Mutating a minibinder against nucleoside 2-deoxyribosyltransferase

A methionine on one of the target's helices lies at the heart of this site on nucleoside 2-deoxyribosyltransferase. Around it runs a mostly nonpolar surface, bordered by strands on one side and a pair of aspartates on another. The starting binder, 64 residues long, covers it with its first and third helices. All structures and binding outcomes here are computed rather than measured.

Target sequence: MERSMILYLSGPITGVDNYQEIFRTARGRLAAMGYKVINPAEMIGVLHEGASYEDFLDIDLALLAKADVLVQLPDWEGSRGANRELGFALGTDKIVVSLDSLLGGGDDHGPAGDL

Starting binder: SDELEEKFKKILKKFRKKKVESEDELKELMSEVKKEYGIDDDDLDFIIIYIVLKALLEKKKKKQ

Structure prediction before any mutation:
């Protein structure tokens, strides 16, 4: 592609005390690889006075709509928000990939598959 | 990311003070912001803020 791919971070927020750090760290690592990264967790603290929780969920989908790739953070399977975002991504033919796959170079056919 | 949050807070304040009610008004605001804050070097921040404000505008219209 002539432009950098835009990645969107999808993962659990509710009930996760350090979600902001988890999302921020993931963004930092992917940005260092040259990706453009949307971290939706950055907007929660800014929007709380101006938007309801339902508004925030809709905003997240609008941001995801601009991304090329949905990146699944660890423990996404139990997150209702992350599963909604997965459904949207699959319905709009976005690339879906785990964070671990991207950080490992997207390569699980390395020297030893049983590591 | 702290930089994005600070940019957004300032722009959100202007968005509300100017009582932006249409996408044309939003585009005017964002054009002024681009010039004033020099955010054209990071198009993603500009895109993110625009999308968020557009979504807030559309939600406001639905409640009316």
């Amino acid at each position: 592609m002539e432009r950098s791919m835009i990645l969107y971070l999808s993962g659990p927020i509710t009930g996760v005390d350090n979600y902001q750090e988890i999302f921020r760290t993931a963004r930092g690592r992917l940005a260092a690889m040259g990706y453009k990264v949307i971290n939706p967790a950055e907007m929660i603290g800014v929007l709380h006075e101006g938007a309801s929780y339902e508004d925030f969920l809709d905003i997240d989908l609008a941001l995801l709509a601009k991304a090329d790739v949905l990146v699944q953070l660890p423990d996404w399977e139990g997150s209702r928000g992350a599963n909604r975002e997965l459904g949207f991504a699959l319905g709009t033919d976005k690339i879906v990939v785990s964070l671990d796959s991207l950080l490992g170079g997207g390569d699980d056919h390395g020297p030893a598959g049983d590591l | 990311s702290d930089e994005l949050e600070e940019k957004f807070k300032k722009i959100l304040k202007k968005f509300r003070k100017k009582k932006v009610e249409s996408e044309d008004e939003l585009k005017e605001l964002m054009s002024e912001v681009k010039k004033e804050y020099g955010i054209d070097d990071d198009d993603l921040d500009f895109i993110i803020i625009y999308i968020v404000l557009k979504a807030l505008l559309e939600k406001k219209k639905k409640k009316q």

The binder's first helix lays Leu4 and Phe8 against that methionine, Met43. On its third helix, Leu44 covers the target's strands, Ile48, Ile51 and Val52 meet the target's helices, and Lys59 forms salt bridges with target Asp55 and Asp58. Each candidate is built on the best design so far, called the template, and compared with it.

The first candidate changes binder aspartate 2, which has no steady contact with the target, to phenylalanine. The predicted binding call is no change, and the template stays. The ring finds no lasting partner either, so its extra nonpolar surface probably goes unused.

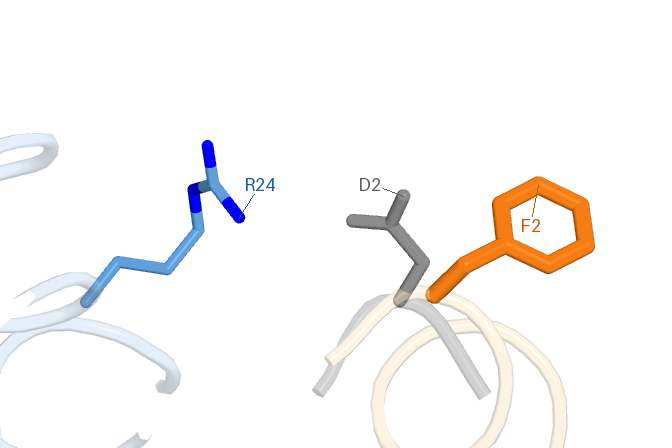
Aspartate 2 to phenylalanine near target Arg24, with the old side chain in gray, the new one in orange and target residues in blue. Throughout, dashed lines are the polar contacts of just the one model drawn; some don't hold up in repeat predictions, and the text doesn't count them.

Next, isoleucine 51 goes to threonine on the third helix, where the isoleucine rests against target Ala62, Leu63 and Lys66. The modelled complex is likely far tighter than with the template, and this candidate becomes the new template. Threonine keeps the same partners, while neighbouring binder Val52 gains contact with target Leu63. A smaller side chain, still branched at its beta carbon, may let the helix settle closer, though the contacts only partly explain so large a gain.

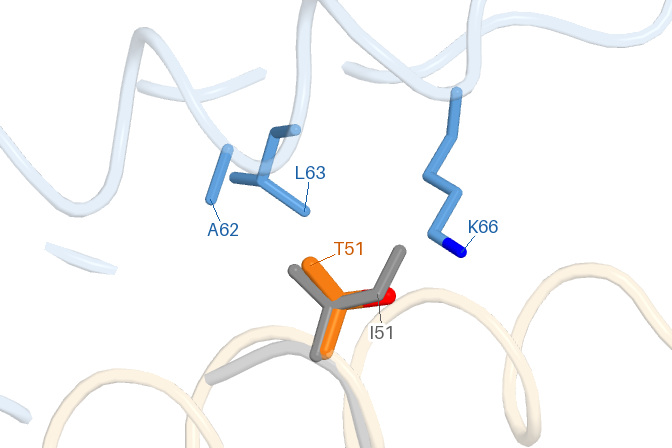
Isoleucine 51 to threonine, with target Ala62, Leu63 and Lys66.

On the first helix, lysine 9 lies against target Val46 and is mutated to arginine. Binding-wise, the variant is predicted to be unchanged, so it is set aside. Arginine also leans on Val46, presumably because either long side chain can offer its hydrocarbon stem.

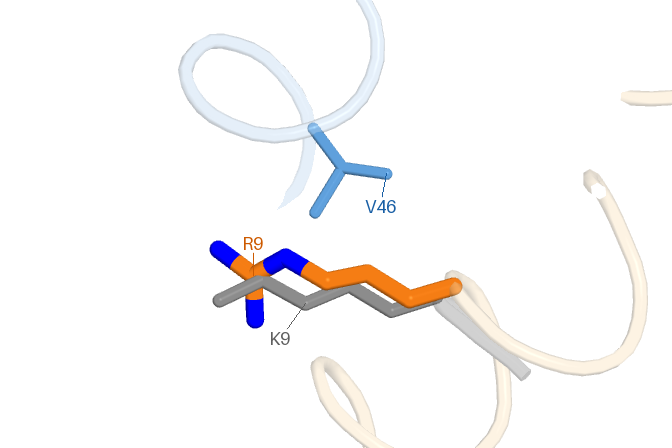
Lysine 9 to arginine, with target Val46.

Leucine 44 to histidine alters the residue that covers target Ile6, Lys36, Val37 and Ile38. Following this mutation, predicted binding is reduced, and the template keeps its leucine. Histidine touches Lys36 and hydrogen bonds to the backbone of Val37, but gives up the target's isoleucines. Binder Ile47 also loses target Lys66, and binder Ile48 loses target Leu63. The new hydrogen bond apparently cannot repay the lost hydrophobic packing.

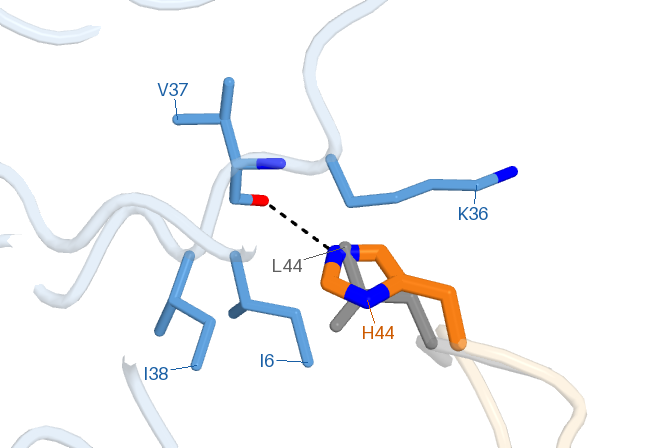
Leucine 44 to histidine, with target Ile6, Lys36, Val37 and Ile38.

Leucine 12, which only grazes target Val46, is changed to tyrosine. The computed call is no change, and the mutation is not kept. Tyrosine brushes target Gly50 instead. Binder Asp42 gains a backbone hydrogen bond to target Lys36, while binder Leu4 and Ile48 lose target Met43, shifts that may offset each other.

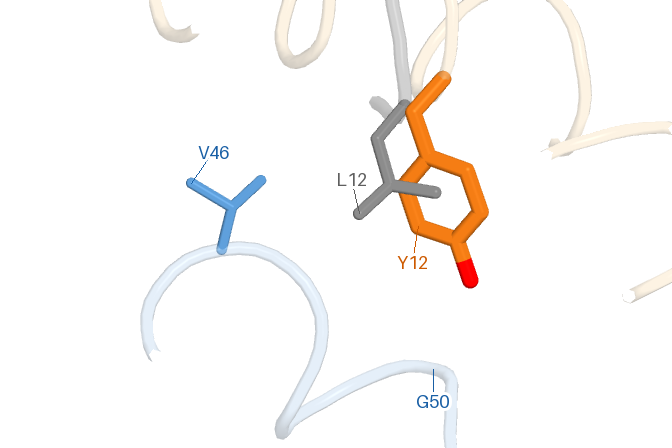
Leucine 12 to tyrosine, with target Val46 and Gly50.

Glutamate 5 to glutamine removes a charge that lightly touches target Glu42 and Val46. The modelled complex is likely no different from the template's, and the glutamate stays. Glutamine hydrogen bonds to the Glu42 backbone and rests on Val46. That bond may be worth little where water can supply a similar one.

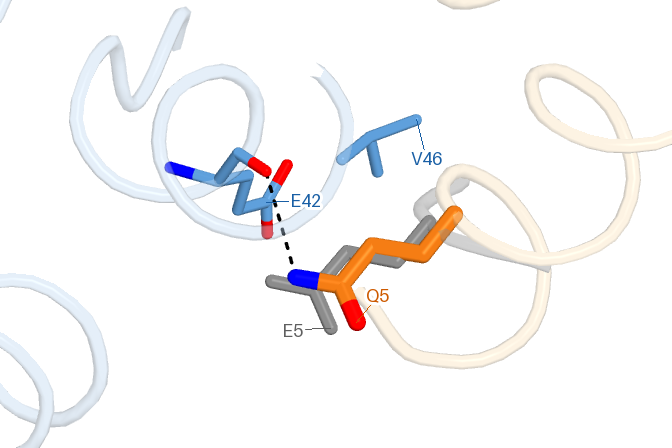
Glutamate 5 to glutamine, with target Glu42 and Val46.

Arginine 16 just reaches Gly50 in a target loop, and this candidate shortens it to asparagine. The variant is computed to bind about as well as the template, which is retained. Asparagine makes no steady contact, suggesting that the arginine's light touch contributes little.

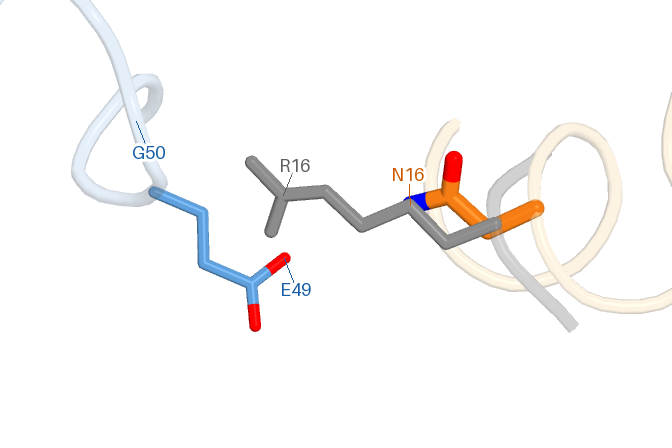
Arginine 16 to asparagine, with target Glu49 and Gly50.

The same arginine 16, at the fringe of target Gly50, now goes to glutamine. Following this mutation, predicted binding is unaltered, and the arginine remains. Although longer than asparagine, glutamine also finds no lasting partner and probably faces solvent.

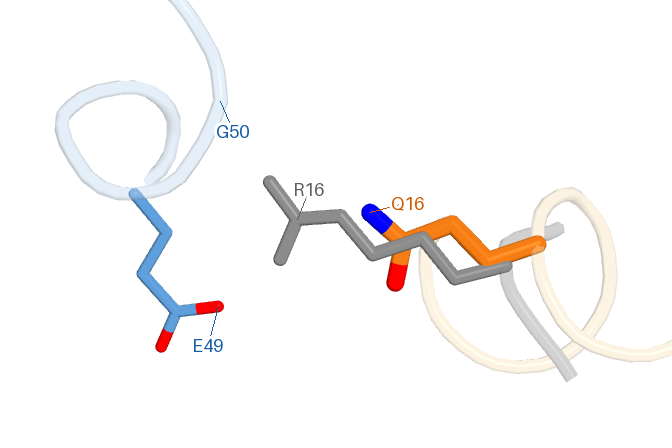
Arginine 16 to glutamine, with target Glu49 and Gly50.

Isoleucine 47 to leucine moves the branch point of a side chain that lies along target Lys66. The predicted call is no change, so the template stands. Leucine keeps the contact, and the flexible lysine can presumably accommodate either shape.

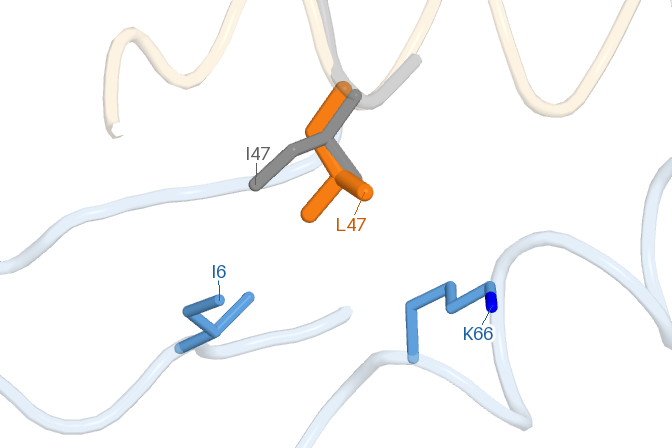
Isoleucine 47 to leucine, with target Ile6 and Lys66.

In the loop before the third helix, binder aspartate 42 skims target Lys36 and is lengthened to glutamate. The modelled complex is likely as tight as before, and the mutation is dropped. Glutamate also only skims Lys36, so the extra reach seems to add nothing. Binder Leu44 loses target Ile38 without an evident cost.

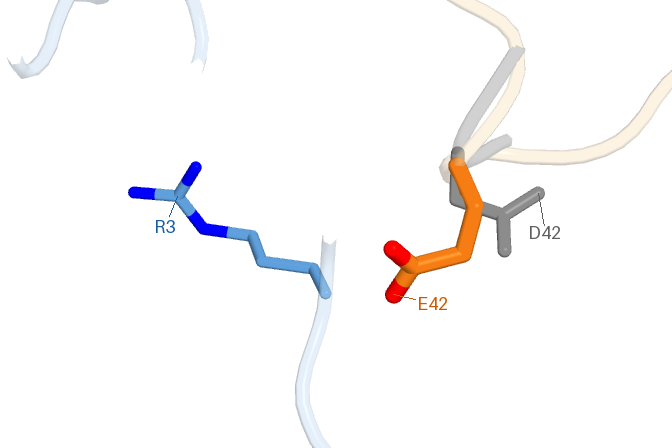
Aspartate 42 to glutamate in the binder, with target Arg3.

Leucine 4, which sits on target Met43, is enlarged to phenylalanine. Binding-wise, the prediction is unchanged, and the template keeps leucine. The ring reaches target Glu42 as well as Met43, but binder Glu5 now lies near the like charge of Glu42, and binder Leu44 loses target Ile38. The gains and costs may cancel.

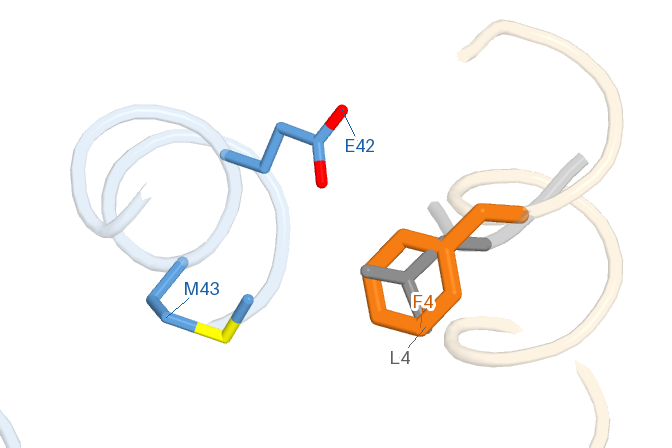
Leucine 4 to phenylalanine, with target Glu42 and Met43.

Lysine 63 to alanine trims a residue near the binder's end that forms a salt bridge with target Asp55. Following this mutation, computed binding is unaltered, and the template is left as it is. Alanine has no steady contact. The bridge is probably exposed and weak, and binder Lys59 already pairs with that aspartate.

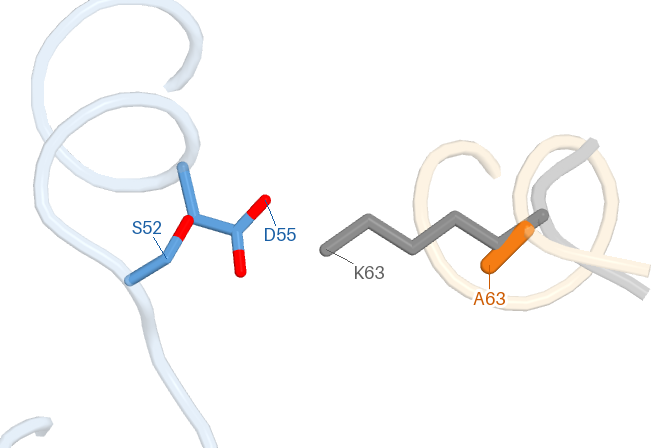
Lysine 63 to alanine, with target Ser52 and Asp55.

Binder aspartate 42, with its light touch on target Lys36, is next changed to glycine. The predicted call is no change, and the aspartate stays. Glycine still grazes Lys36, which, together with the glutamate result, suggests that the side chain matters little here.

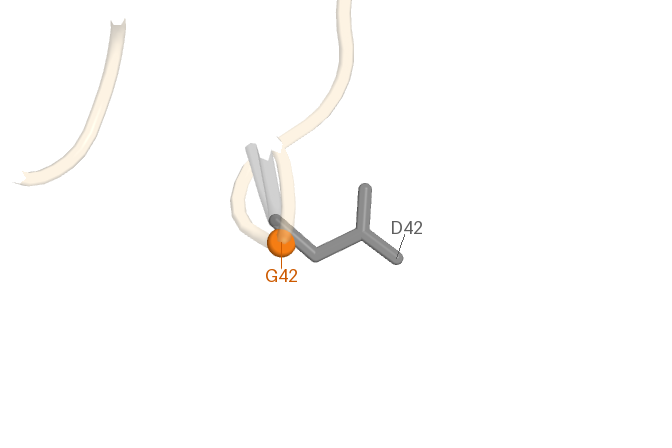
Aspartate 42 to glycine in the binder, with no target residue close enough to be drawn.

Serine 1 to arginine alters the binder's first residue, whose backbone hydrogen bonds to target Glu42. The modelled complex is likely looser than with the template, so serine is retained. Arginine loses that bond and lies against target Arg27, bringing positive charges together. Repulsion and the missing hydrogen bond could both contribute.

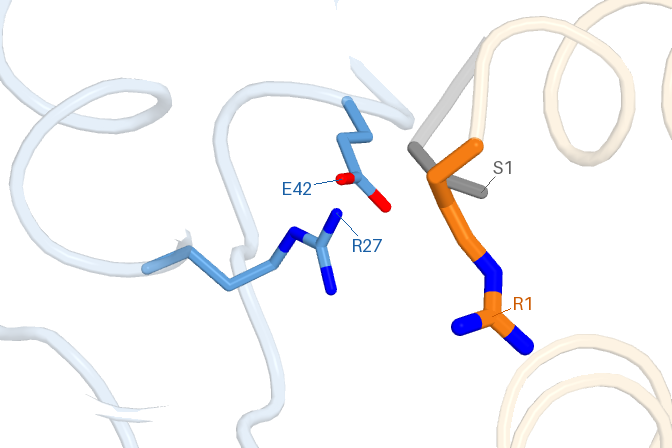
Serine 1 to arginine, with target Arg27 and Glu42.

Arginine 16, in glancing contact with target Gly50, is mutated to lysine. The variant's predicted binding is unchanged, and it is not carried forward. Lysine preserves the charge and the faint contact, which may be why so little changes, although binder Leu44 slips off target Ile38.

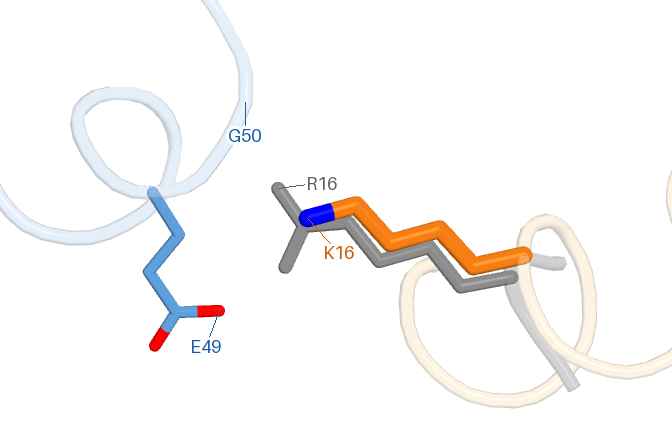
Arginine 16 to lysine, with target Glu49 and Gly50.

Arginine 16 to glutamate reverses the charge beside target Gly50. Following this mutation, binding is predicted to be unaltered, and the template holds. Glutamate has no steady contact. With positive, neutral and negative side chains faring alike, this position appears to lie outside the working interface.

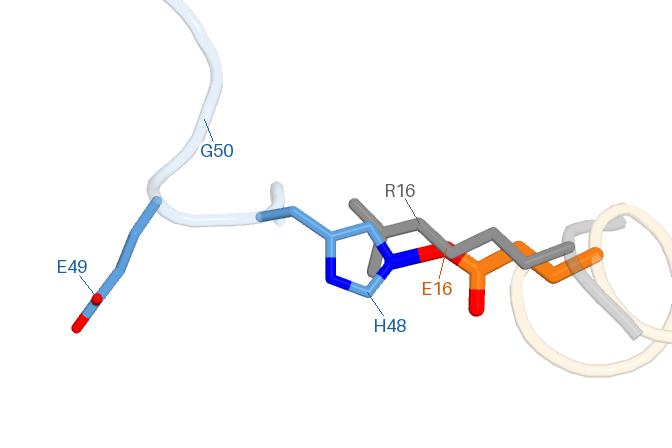
Arginine 16 to glutamate, with target His48, Glu49 and Gly50.

Glutamate 5, which brushes target Glu42 and Val46, goes to methionine. The computed call is no change, so glutamate remains. Methionine settles against target Glu42, Met43 and Val46, but binder Leu4 loses Met43. One contact may simply be replacing another.

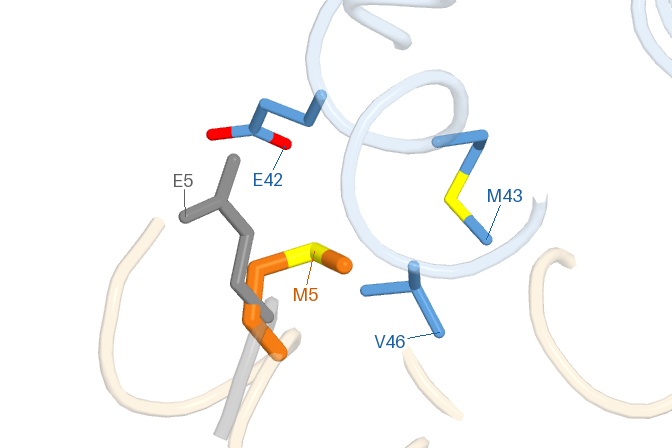
Glutamate 5 to methionine, with target Glu42, Met43 and Val46.

On the third helix, alanine 55 barely reaches target Ile59 and Ala62, and this candidate changes it to aspartate. The modelled complex is likely far looser than with the template, and the mutation is discarded. The new aspartate presses on target Ile59, and binder Lys59 loses its salt bridge to target Asp55. A carboxylate is probably costly against a nonpolar side chain, especially with target Asp55 and Asp58 nearby.

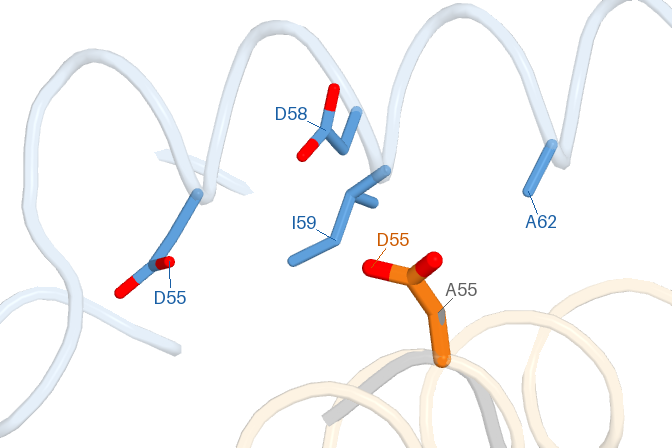
Alanine 55 to aspartate in the binder, with target Asp55, Asp58, Ile59 and Ala62.

Alanine 55 to valine enlarges the same residue, lightly in touch with target Ile59 and Ala62. Binding-wise, the variant is predicted to be improved, and it becomes the template. Valine fits against target Asp58 and Ile59. Binder Leu56 loses target Ile59, and binder Lys59 packs less against target Asp58, though its salt bridges remain. Valine and aspartate are similar in size, so the site likely rewards modest bulk when it is nonpolar.

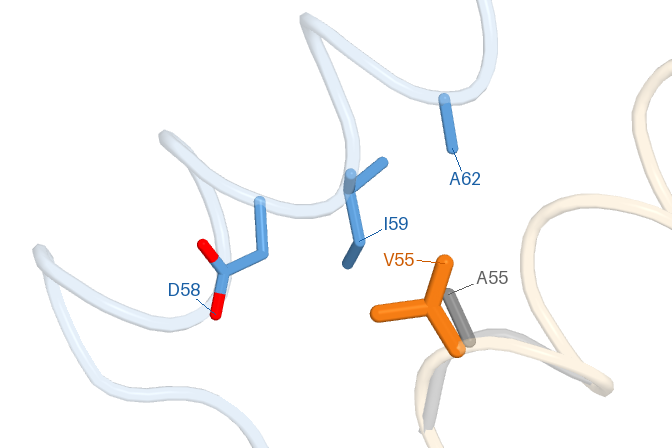
Alanine 55 to valine, with target Asp58, Ile59 and Ala62.

The best design overall carries isoleucine 51 to threonine and alanine 55 to valine. It is predicted to bind far better than the starting binder, with a confidently modelled interface.

Final binder: SDELEEKFKKILKKFRKKKVESEDELKELMSEVKKEYGIDDDDLDFIIIYTVLKVLLEKKKKKQ

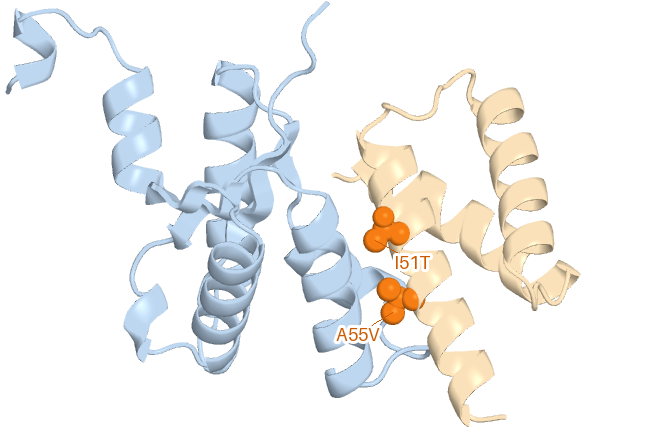
The whole final complex, with the target in pale blue, the binder in pale orange and the side chains changed from the start as orange spheres.

For this target, the predictions favor a closely fitted, largely nonpolar third helix. Binder position 44 suits a hydrophobic side chain such as leucine over target Ile6 and Ile38. Position 51 prefers the smaller threonine to isoleucine against target Ala62 and Leu63, and position 55 suits a compact nonpolar residue such as valine against target Ile59. Binder Phe8, Ile48 and Val52 complete the modelled packing around target Met43 and Leu63, and binder Lys59 pairs with target Asp55 and Asp58, although none of these is tested by mutation.

The predictions disfavor an acid at binder position 55, histidine at 44, and arginine at 1, where serine keeps a backbone hydrogen bond to target Glu42. They are indifferent to the substitutions tried at binder positions 2, 4, 5, 9, 12, 16, 42, 47 and 63, even those that add a contact. What they reward is the right size and polarity where the third helix meets target Ile59, Ala62 and Leu63.